Mutating an antibody Fv against ThiS

The target was the thiamine biosynthesis protein ThiS from an unclassified Chloroflexota bacterium: MTITIIYRRTETQIEKPVDLTVSKLLNQMNLLPEANLVIRKGELLTEHELIKDGDIIKIVPVISGGQL

The starting heavy (HC) and light (LC) chain variable domains, each numbered sequentially, were: VH: EVQLVESGAEVKKPGASVKVSCKASGYPSLVYFYHWVRQAPGQRLEWMGWILAAYGWTKYSQKFQDRVTITRDTSASTAYMELSSLRSEDTAIYYCARVDLPGVGTVSPEPPKIKVYWGQGTLVTVSS VL: QSALTQPASVSGSPGQSITISCTGTSSDVKNLKGVSWFQQHPGKAPKLMLYDESTRASGVSSRFSGSKSGNTASLTISGLQAEDEADYYCSSDAKGGTRVFGGGTKLTVL

Computed backbone of the complex, before any changes:
């Protein structure tokens, strides 16, 4: 059972761990929750939200306010 | 296209506070920031802070952190900057700027580009 | 004053190329990241020209290019035109997820 992760224009498929939350995913990728937004189907996910089998997850860095 | 309209010019006395609004119109975006940048007459741009519209997270310049508060009202598509304990050196044009991250929530074959929109600027004059 | 140092002014003739530098001068910006360049004509709001060191904003002429080497970012304008006469500001990531602008450079086209 896999999920697709899109990060910095890279698409990666991984085996979904049991009970994978947004915060656990970010931690496993060494990404800070306060510096990265997680999006599924155009909706922002909170850090406690469960990731489901087959999800396409986009991770958006929000560093320095988008480089103004 | 997004347009930003700031509130009108203000004249304040030293020690007062000012609150400038920045109303956005146009197509909504999922991930975007409001920034506040000021420019005293004949001077350089100064960055004051940003707010992430989705969650209200803020970052402030160390210079202004004790006097500036940035907020937003998502239902009104409006950001606010409040500067307290005004001094004559706070006389400046205050710009809001909005940075929209492109292609959020989709996989695009095209390189994503940010969009930056600026308000018209709000003159705040502080004089005794 | 500024953690990003720009020359106060540069000048060039129509058709020439010029380069404006932007150098990090404090620990807060020592490893320049997320460098943007803005053009500002008198009485107008700034306009984004480049971001992420070298990416042109939509609608910006290919005469504008950017680069970074070490702790210095550069904006190069080729085929200089009278309309390029303006103030130019760089900006960069700074400590704690903040931003900082350079002191600005006045470009004169002679």
């Amino acid at each position: 059972m896999t999920i697709t992760i899109i990060y910095r224009r890279t698409e990666t498929q991984i085996e979904k761990p049991v009970d994978l939350t947004v915060s656990k995913l970010l931690n496993q990728m060494n990404l800070l929750p306060e510096a990265n937004l997680v999006i599924r189907k155009g909706e922002l996910l909170t850090e406690h939200e469960l990731i489901k089998d087959g999800d396409i997850i986009k991770i958006v860095p929000v560093i320095s306010g988008g480089q103004l | 296209e997004v347009q930003l309209v700031e509130s009108g010019a203000e004249v304040k006395k030293p020690g007062a506070s000012v609150k400038v609004s920045c109303k956005a119109s146009g197509y909504p975006s999922l991930v975007y920031f409001y920034h506040w940048v000021r420019q005293a007459p004949g001077q350089r741009l100064e960055w004051m802070g940003w707010i992430l519209a989705a969650y209200g997270w803020t970052k402030y310049s160390q210079k202004f952190q004790d006097r500036v508060t940035i907020t937003r009202d998502t239902s009104a598509s409006t950001a606010y900057m409040e500067l307290s304990s005004l001094r004559s050196e706070d006389t400046a044009i205050y710009y809001c700027a909005r940075v929209d991250l492109p292609g959020v929530g989709t996989v695009s074959p095209e390189p994503p580009k940010i969009k930056v929109y600026w308000g018209q600027g709000t003159l705040v004059t502080v004089s005794s | 004053q500024s953690a990003l140092t720009q020359p106060a002014s540069v000048s060039g003739s129509p058709g020439q190329s010029i380069t404006i530098s932007c150098t990090g001068t404090s620990s807060d910006v020592k490893n320049l990241k997320g460098v943007s360049w803005f053009q500002q004509h008198p009485g107008k709001a700034p306009k984004l020209m480049l971001y992420d060191e070298s990416t042109r904003a939509s609608g910006v002429s290919s005469r504008f290019s950017g680069s970074k080497s070490g702790n210095t970012a550069s904006l190069t304008i080729s085929g200089l035109q009278a309309e390029d006469e303006a103030d130019y500001y760089c900006s960069s990531d700074a400590k704690g997820g903040t931003r900082v602008f350079g002191g600005g450079t006045k470009l004169t086209v002679l």

Every structure and binding outcome described here was computed rather than measured.

Design 1 combined HC F33Y/V99L with LC G34N. HC F33 had packed against target V62, G65 and G66, and HC V99 against target G66 and L68, while LC G34 only grazed target Q67. The design was predicted to bind more weakly than the starting parent sequence and was dropped. LC N34 reached Q67, but both HC residues lost G66, suggesting little room for larger side chains beside the target's glycines.

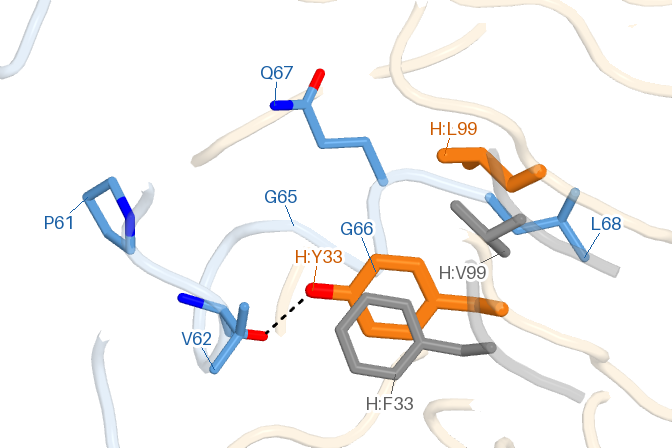
HC F33Y/V99L near target V62, G65, G66 and L68, with old side chains gray, new ones orange and target residues blue. Each close-up shows one of several predicted models, with close polar atoms joined by dashes; the text follows the consensus of the predictions, so the two can differ.

Design 2 made HC L30I/Y55K and LC G34L. HC L30 had touched target I39, G42 and L44, HC Y55 had packed on target L37 and hydrogen-bonded to the L45 backbone, and LC G34 skimmed target Q67. Predicted to bind more tightly, this became the parent sequence. HC I30 kept only G42 and HC K55 only L37, while LC L34 packed on Q67 and HC L52 gained target V62. The added packing may have outweighed the losses, though no mutation could be credited alone.

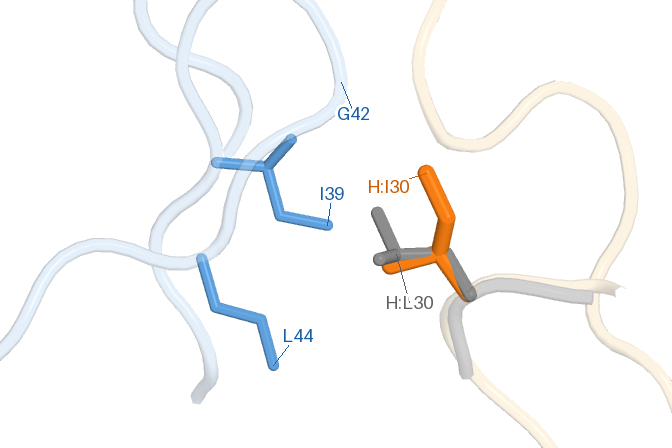
HC L30I beside target I39, G42 and L44.

Design 3 introduced HC I30G and LC S91A/D93Q/G97W. HC I30 had touched target G42, and LC S91 had hydrogen-bonded to the target L68 backbone. LC D93 and G97 lay at the fringe of target S64. Binding was predicted to weaken, so the parent sequence stayed. LC Q93 bonded to S64 and LC W97 packed on target I63, but HC G30 lost contact and LC A91 had no hydroxyl to offer L68. Those losses probably mattered more.

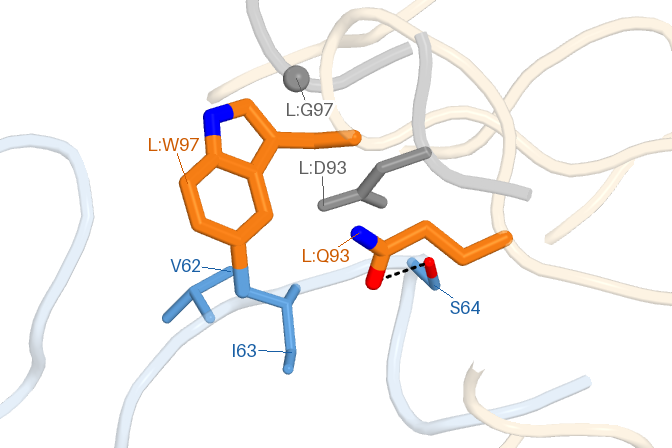
LC D93Q/G97W near target V62, I63 and S64.

Design 4 carried only HC V107D, at a CDR-H3 position that had packed on target I6. It was predicted to bind more tightly and became the parent sequence. HC D107 lay against target I56, HC V104 gained a backbone hydrogen bond to target K58, and HC I30 and W57 picked up target I39 and P33, respectively. No salt bridge appeared, so the aspartate may have helped by reseating the loop.

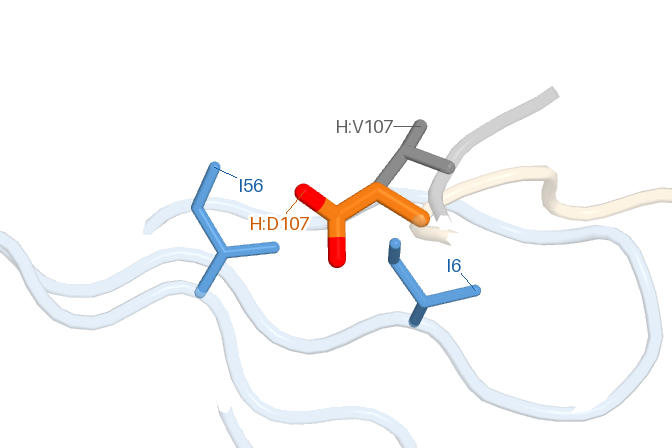
HC V107D with target I6 and I56.

Design 5 tried HC G105K/P109L/I114Q/V116I. HC G105 and P109 had made backbone hydrogen bonds with target G42 and R9, respectively, while HC I114 and V116 had packed on target Q67 and L68. The prediction was weaker binding, and the mutations were discarded. HC K105 bonded to target K58, Q114 bonded to the Q67 backbone and I116 kept L68, but L109 left R9 for target I6 and E11. Removing the rigid proline may have unsettled CDR-H3.

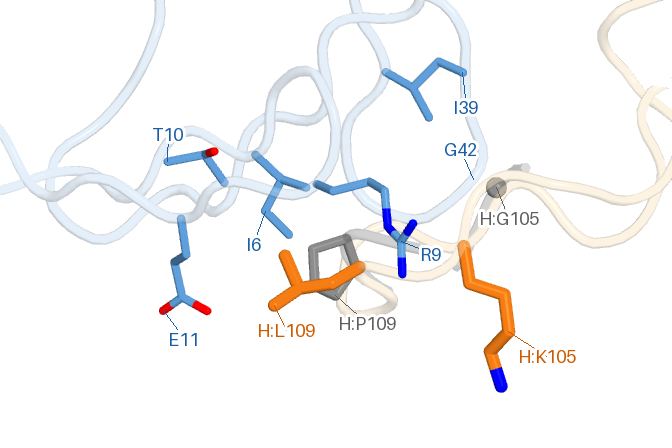
HC G105K/P109L near target I6, R9, E11 and G42.

Design 6 tested LC D93E alone, where the aspartate had rested against target S64. Predicted binding was essentially unchanged, and the parent sequence was kept. The glutamate made the same contact, so its extra length apparently added little.

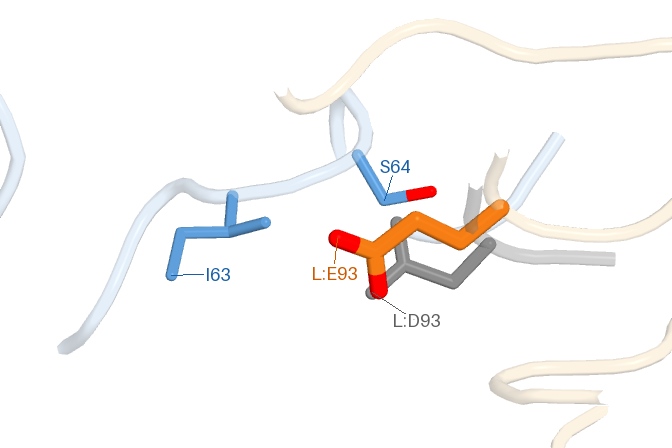
LC D93E beside target I63 and S64.

Design 7 paired HC V99Y/P111K with LC S36D/T98H. HC V99 had packed on target G66 and L68, and HC P111 on target R9. LC S36 had hydrogen-bonded to the target Q67 backbone, and LC T98 brushed target I63. This design was predicted to bind more weakly and was set aside. HC Y99, H35 and A97 all lost L68, LC D36 lost its contact, and LC H98 only grazed target S64. HC K111 placed a positive charge near R9. Both repulsion and disturbed packing around L68 were plausible causes.

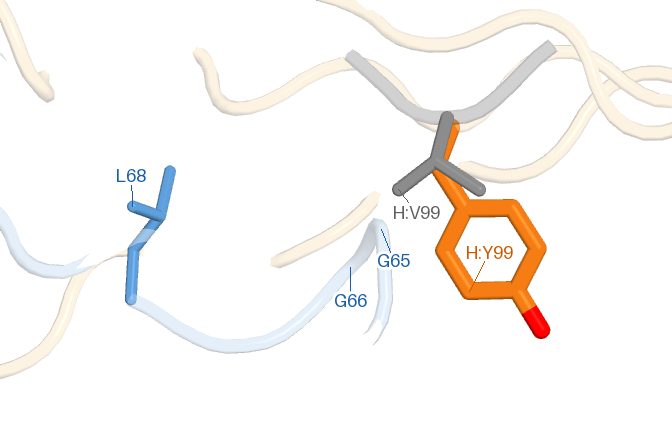
HC V99Y near target G65, G66 and L68.

Design 8 made HC G105R and LC D93N/G96D. HC G105 had shared a backbone hydrogen bond with target G42, LC D93 had touched target S64, and LC G96 had no stable contact. Much weaker binding was predicted, leaving the parent sequence in place. LC N93 kept S64, but neither HC R105 nor LC D96 engaged the target, and HC V104 lost its bond to target K58. Replacing flexible glycines with charged residues may have distorted the loops.

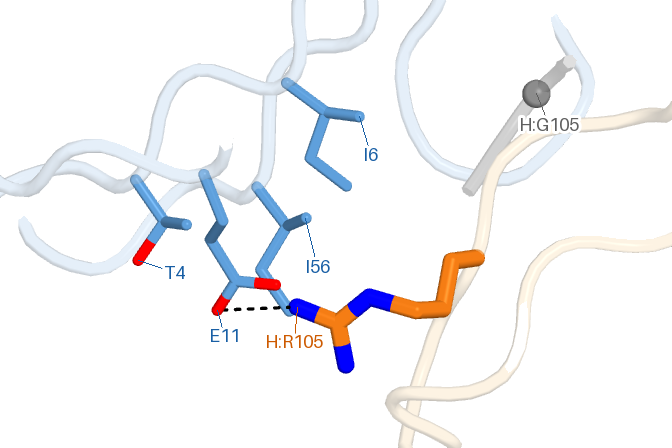
HC G105R with target T4, I6, E11 and I56, the old binder laid onto the new pose.

Design 9 combined HC V104T/P109G with LC D93Y/R99M. HC V104 had contacted target I39, K58 and V60, and HC P109 target R9. LC D93 had touched target S64, while LC R99 packed on target Q67 and hydrogen-bonded to the L68 backbone. The design was predicted to bind far more weakly and was not kept. HC T104 retained only I39 and LC Y93 stayed on S64, while HC G109 and LC M99 lost contact. Methionine cannot donate arginine's side-chain hydrogen bonds, so the hold on the target's tail probably loosened along with that of CDR-H3.

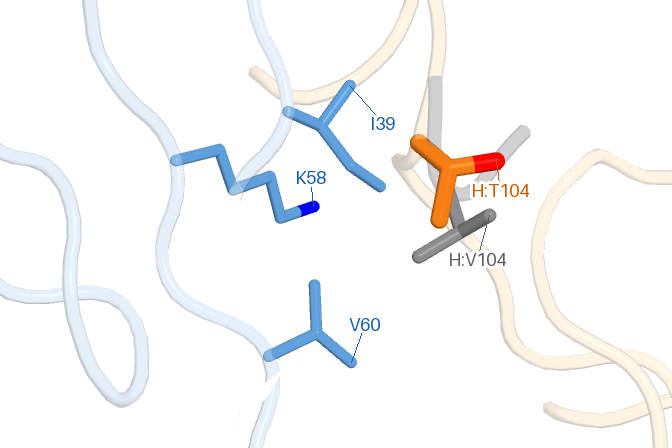
HC V104T near target I39, K58 and V60.

Design 10 introduced HC L52K/P112T and LC D93Q/R99Y. HC L52 had packed on target L37, and HC P112 had no lasting contact. LC D93 had touched target S64, and LC R99 had held target Q67 and L68. Predicted binding fell sharply, and the parent sequence stood. The complex could not be modelled with confidence, so the new contacts were unknown. A charge beside L37 and removal of the arginine were possible causes.

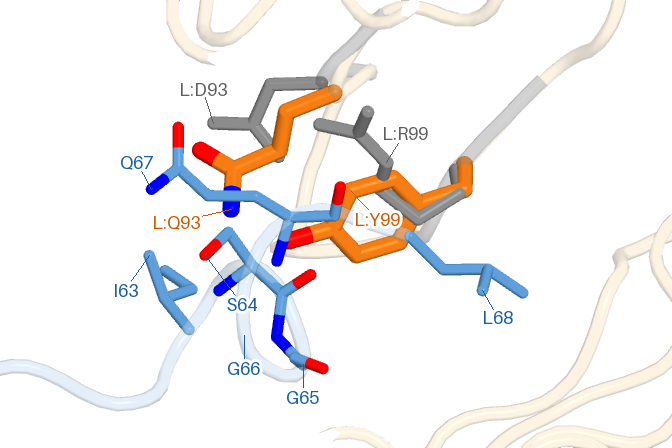
LC D93Q/R99Y near target S64, Q67 and L68, the variant laid onto the earlier design's pose.

Design 11 changed only the leucine that packed on target L37, through HC L52R. It was predicted to bind much more weakly and was dropped. The arginine scarcely reached L37, and HC K55 lost that contact too. A new salt bridge between LC D52 and target R8 did not compensate. The hydrophobic patch around L37 probably needed a closely fitting nonpolar partner.

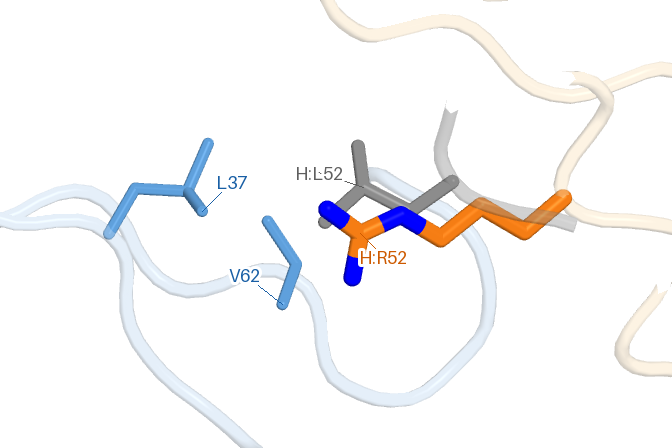
HC L52R beside target L37 and V62.

Design 12 made HC T106S, at a residue with a backbone hydrogen bond to target K58. It was predicted to bind about as tightly as the parent sequence, which was retained. Serine preserved the bond, suggesting that threonine's methyl group contributed little.

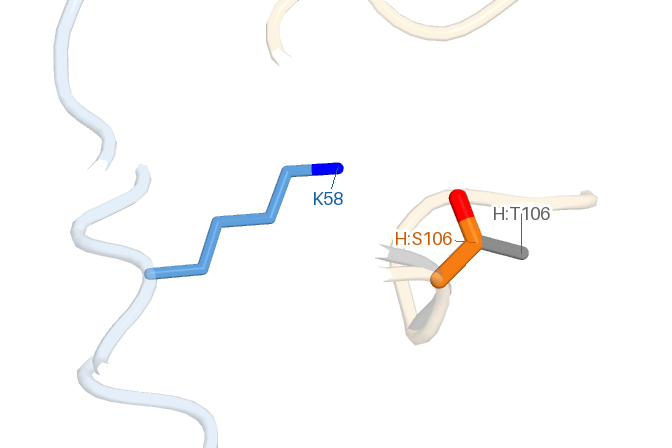
HC T106S with target K58.

Design 13 carried HC L52I/D107Y/S108E. HC L52 had packed on target L37 and HC D107 on target I56, while HC S108 had a backbone hydrogen bond to target K58. The model predicted far weaker binding, and the design was discarded. HC I52 kept L37 and added target V62, but Y107 and E108 both disengaged, and HC V104 lost its K58 bond. This pointed toward CDR-H3, although a cost from isoleucine's different shape remained possible.

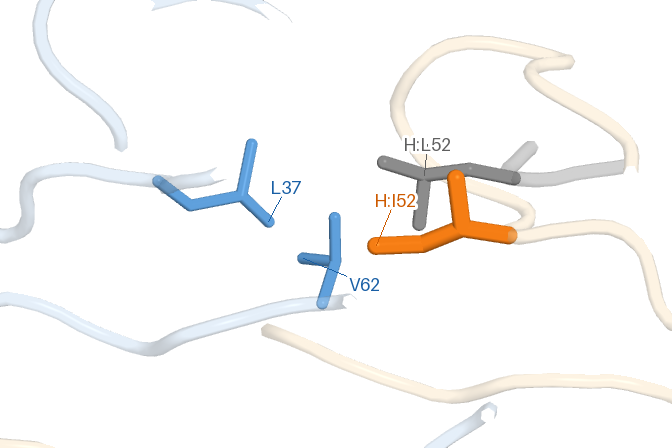
HC L52I near target L37 and V62.

Design 14 joined HC D107Y/S108E with HC A97M. HC D107 and S108 had contacted target I56 and K58, respectively, and HC A97 had packed on target L68. It too was predicted to bind far more weakly and was dropped. HC Y107 reached I56 this time, but E108 again made no stable contact. HC M97 only grazed L68 and HC H35 lost it, suggesting crowding. The shared pair of mutations looked unfavorable, though it was never tested alone.

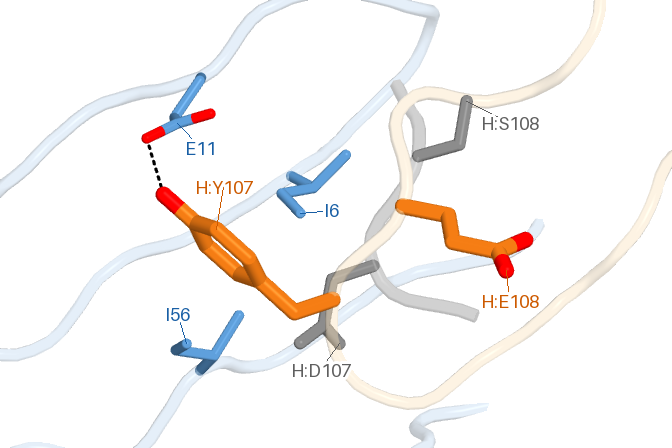
HC D107Y/S108E near target I6, E11 and I56.

Design 15 combined HC V104T with LC S36R/Y51R/R99Q. HC V104 had contacted target I39, K58 and V60. LC S36 and R99 had hydrogen-bonded to the backbone of target Q67 and L68, respectively, and LC Y51 skimmed Q67. With much weaker binding predicted, the parent sequence stayed. HC T104 kept only V60, and LC R51 remained peripheral. LC R36 took over the L68 bond as LC Q99 moved to target S64. The relocated arginine apparently could not offset the other changes.

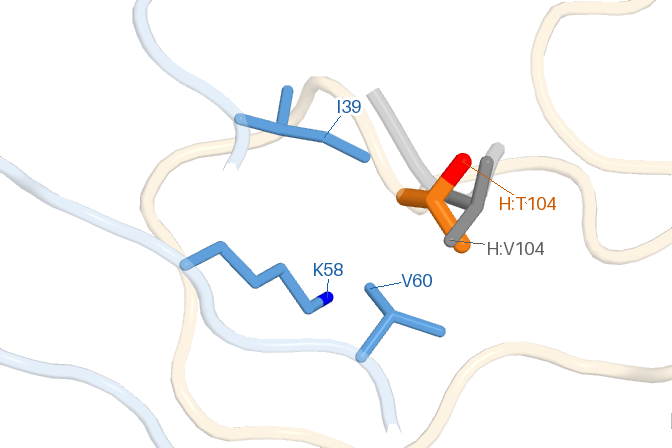
HC V104T with target I39, K58 and V60.

Design 16 made HC P102I/G105A and LC L34N/D93E. HC P102 had no stable contact, and HC G105 had a backbone hydrogen bond with target G42. LC L34 and D93 had packed on target Q67 and S64, respectively. This design was predicted to bind more tightly and replaced the parent sequence. HC I102 stayed clear of the target, HC A105 lost the G42 bond, and LC E93 kept S64. LC N34 packed on target I63 and Q67 and hydrogen-bonded to Q67, while LC R99 gained a bond to S64. These polar contacts may have helped, but LC N34 had also appeared in design 1, so its value was uncertain.

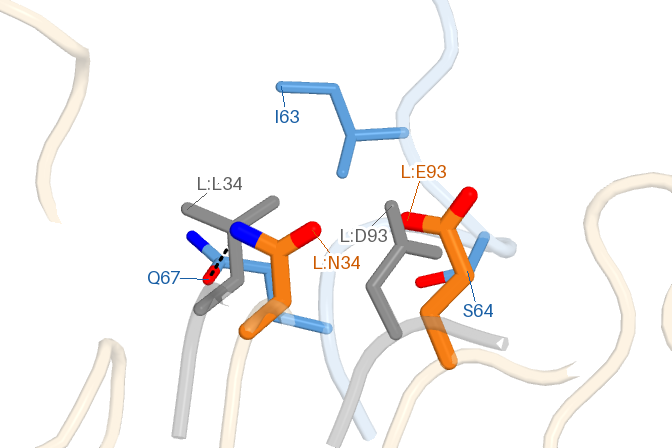
LC L34N/D93E near target I63, S64 and Q67.

Design 16 was the best overall and was predicted to bind far more tightly than the starting antibody, with a confidently modelled interface. It carried HC L30I/Y55K/P102I/G105A/V107D and LC G34N/D93E: VH: EVQLVESGAEVKKPGASVKVSCKASGYPSIVYFYHWVRQAPGQRLEWMGWILAAKGWTKYSQKFQDRVTITRDTSASTAYMELSSLRSEDTAIYYCARVDLIGVATDSPEPPKIKVYWGQGTLVTVSS VL: QSALTQPASVSGSPGQSITISCTGTSSDVKNLKNVSWFQQHPGKAPKLMLYDESTRASGVSSRFSGSKSGNTASLTISGLQAEDEADYYCSSEAKGGTRVFGGGTKLTVL

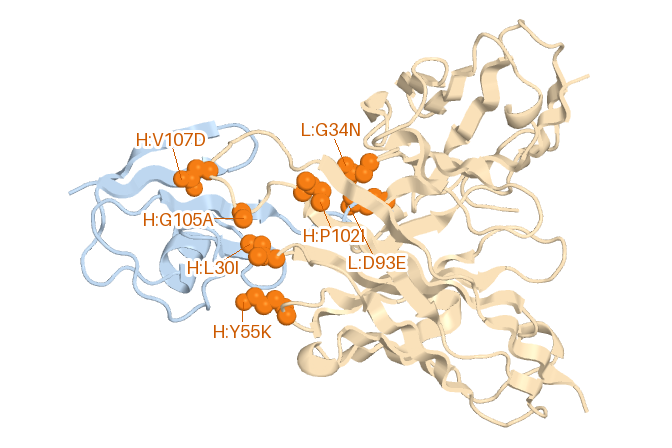
The final complex, with the target pale blue, the binder pale orange and side chains that differ from the start as orange spheres.

The predictions favored a binder that enclosed the target's C-terminal tail, from S64 to L68. Aromatic HC F33, H35 and W50 lay against this glycine-rich stretch, and compact HC A97 and V99 left room for L68. LC N34, S36, S91 and R99 supplied hydrogen bonds, and every design that replaced one of the last three fared worse, always alongside other mutations.

On the target's folded body, the predictions favored nonpolar packing against L37, I39, V60 and V62, notably from HC I30, L52, W57 and V104. Along CDR-H3, they favored backbone hydrogen bonds to target K58, aspartate at HC 107, and prolines at HC 109 and 111 against target R9. Conservative changes at HC 106 and LC 93 were tolerated. The clearest thing to avoid was a positive charge at HC 52. Less certainly, the predictions also disfavored bulk at HC 97 and 99, long basic residues at HC 105 and 111, threonine at HC 104, and HC D107Y/S108E.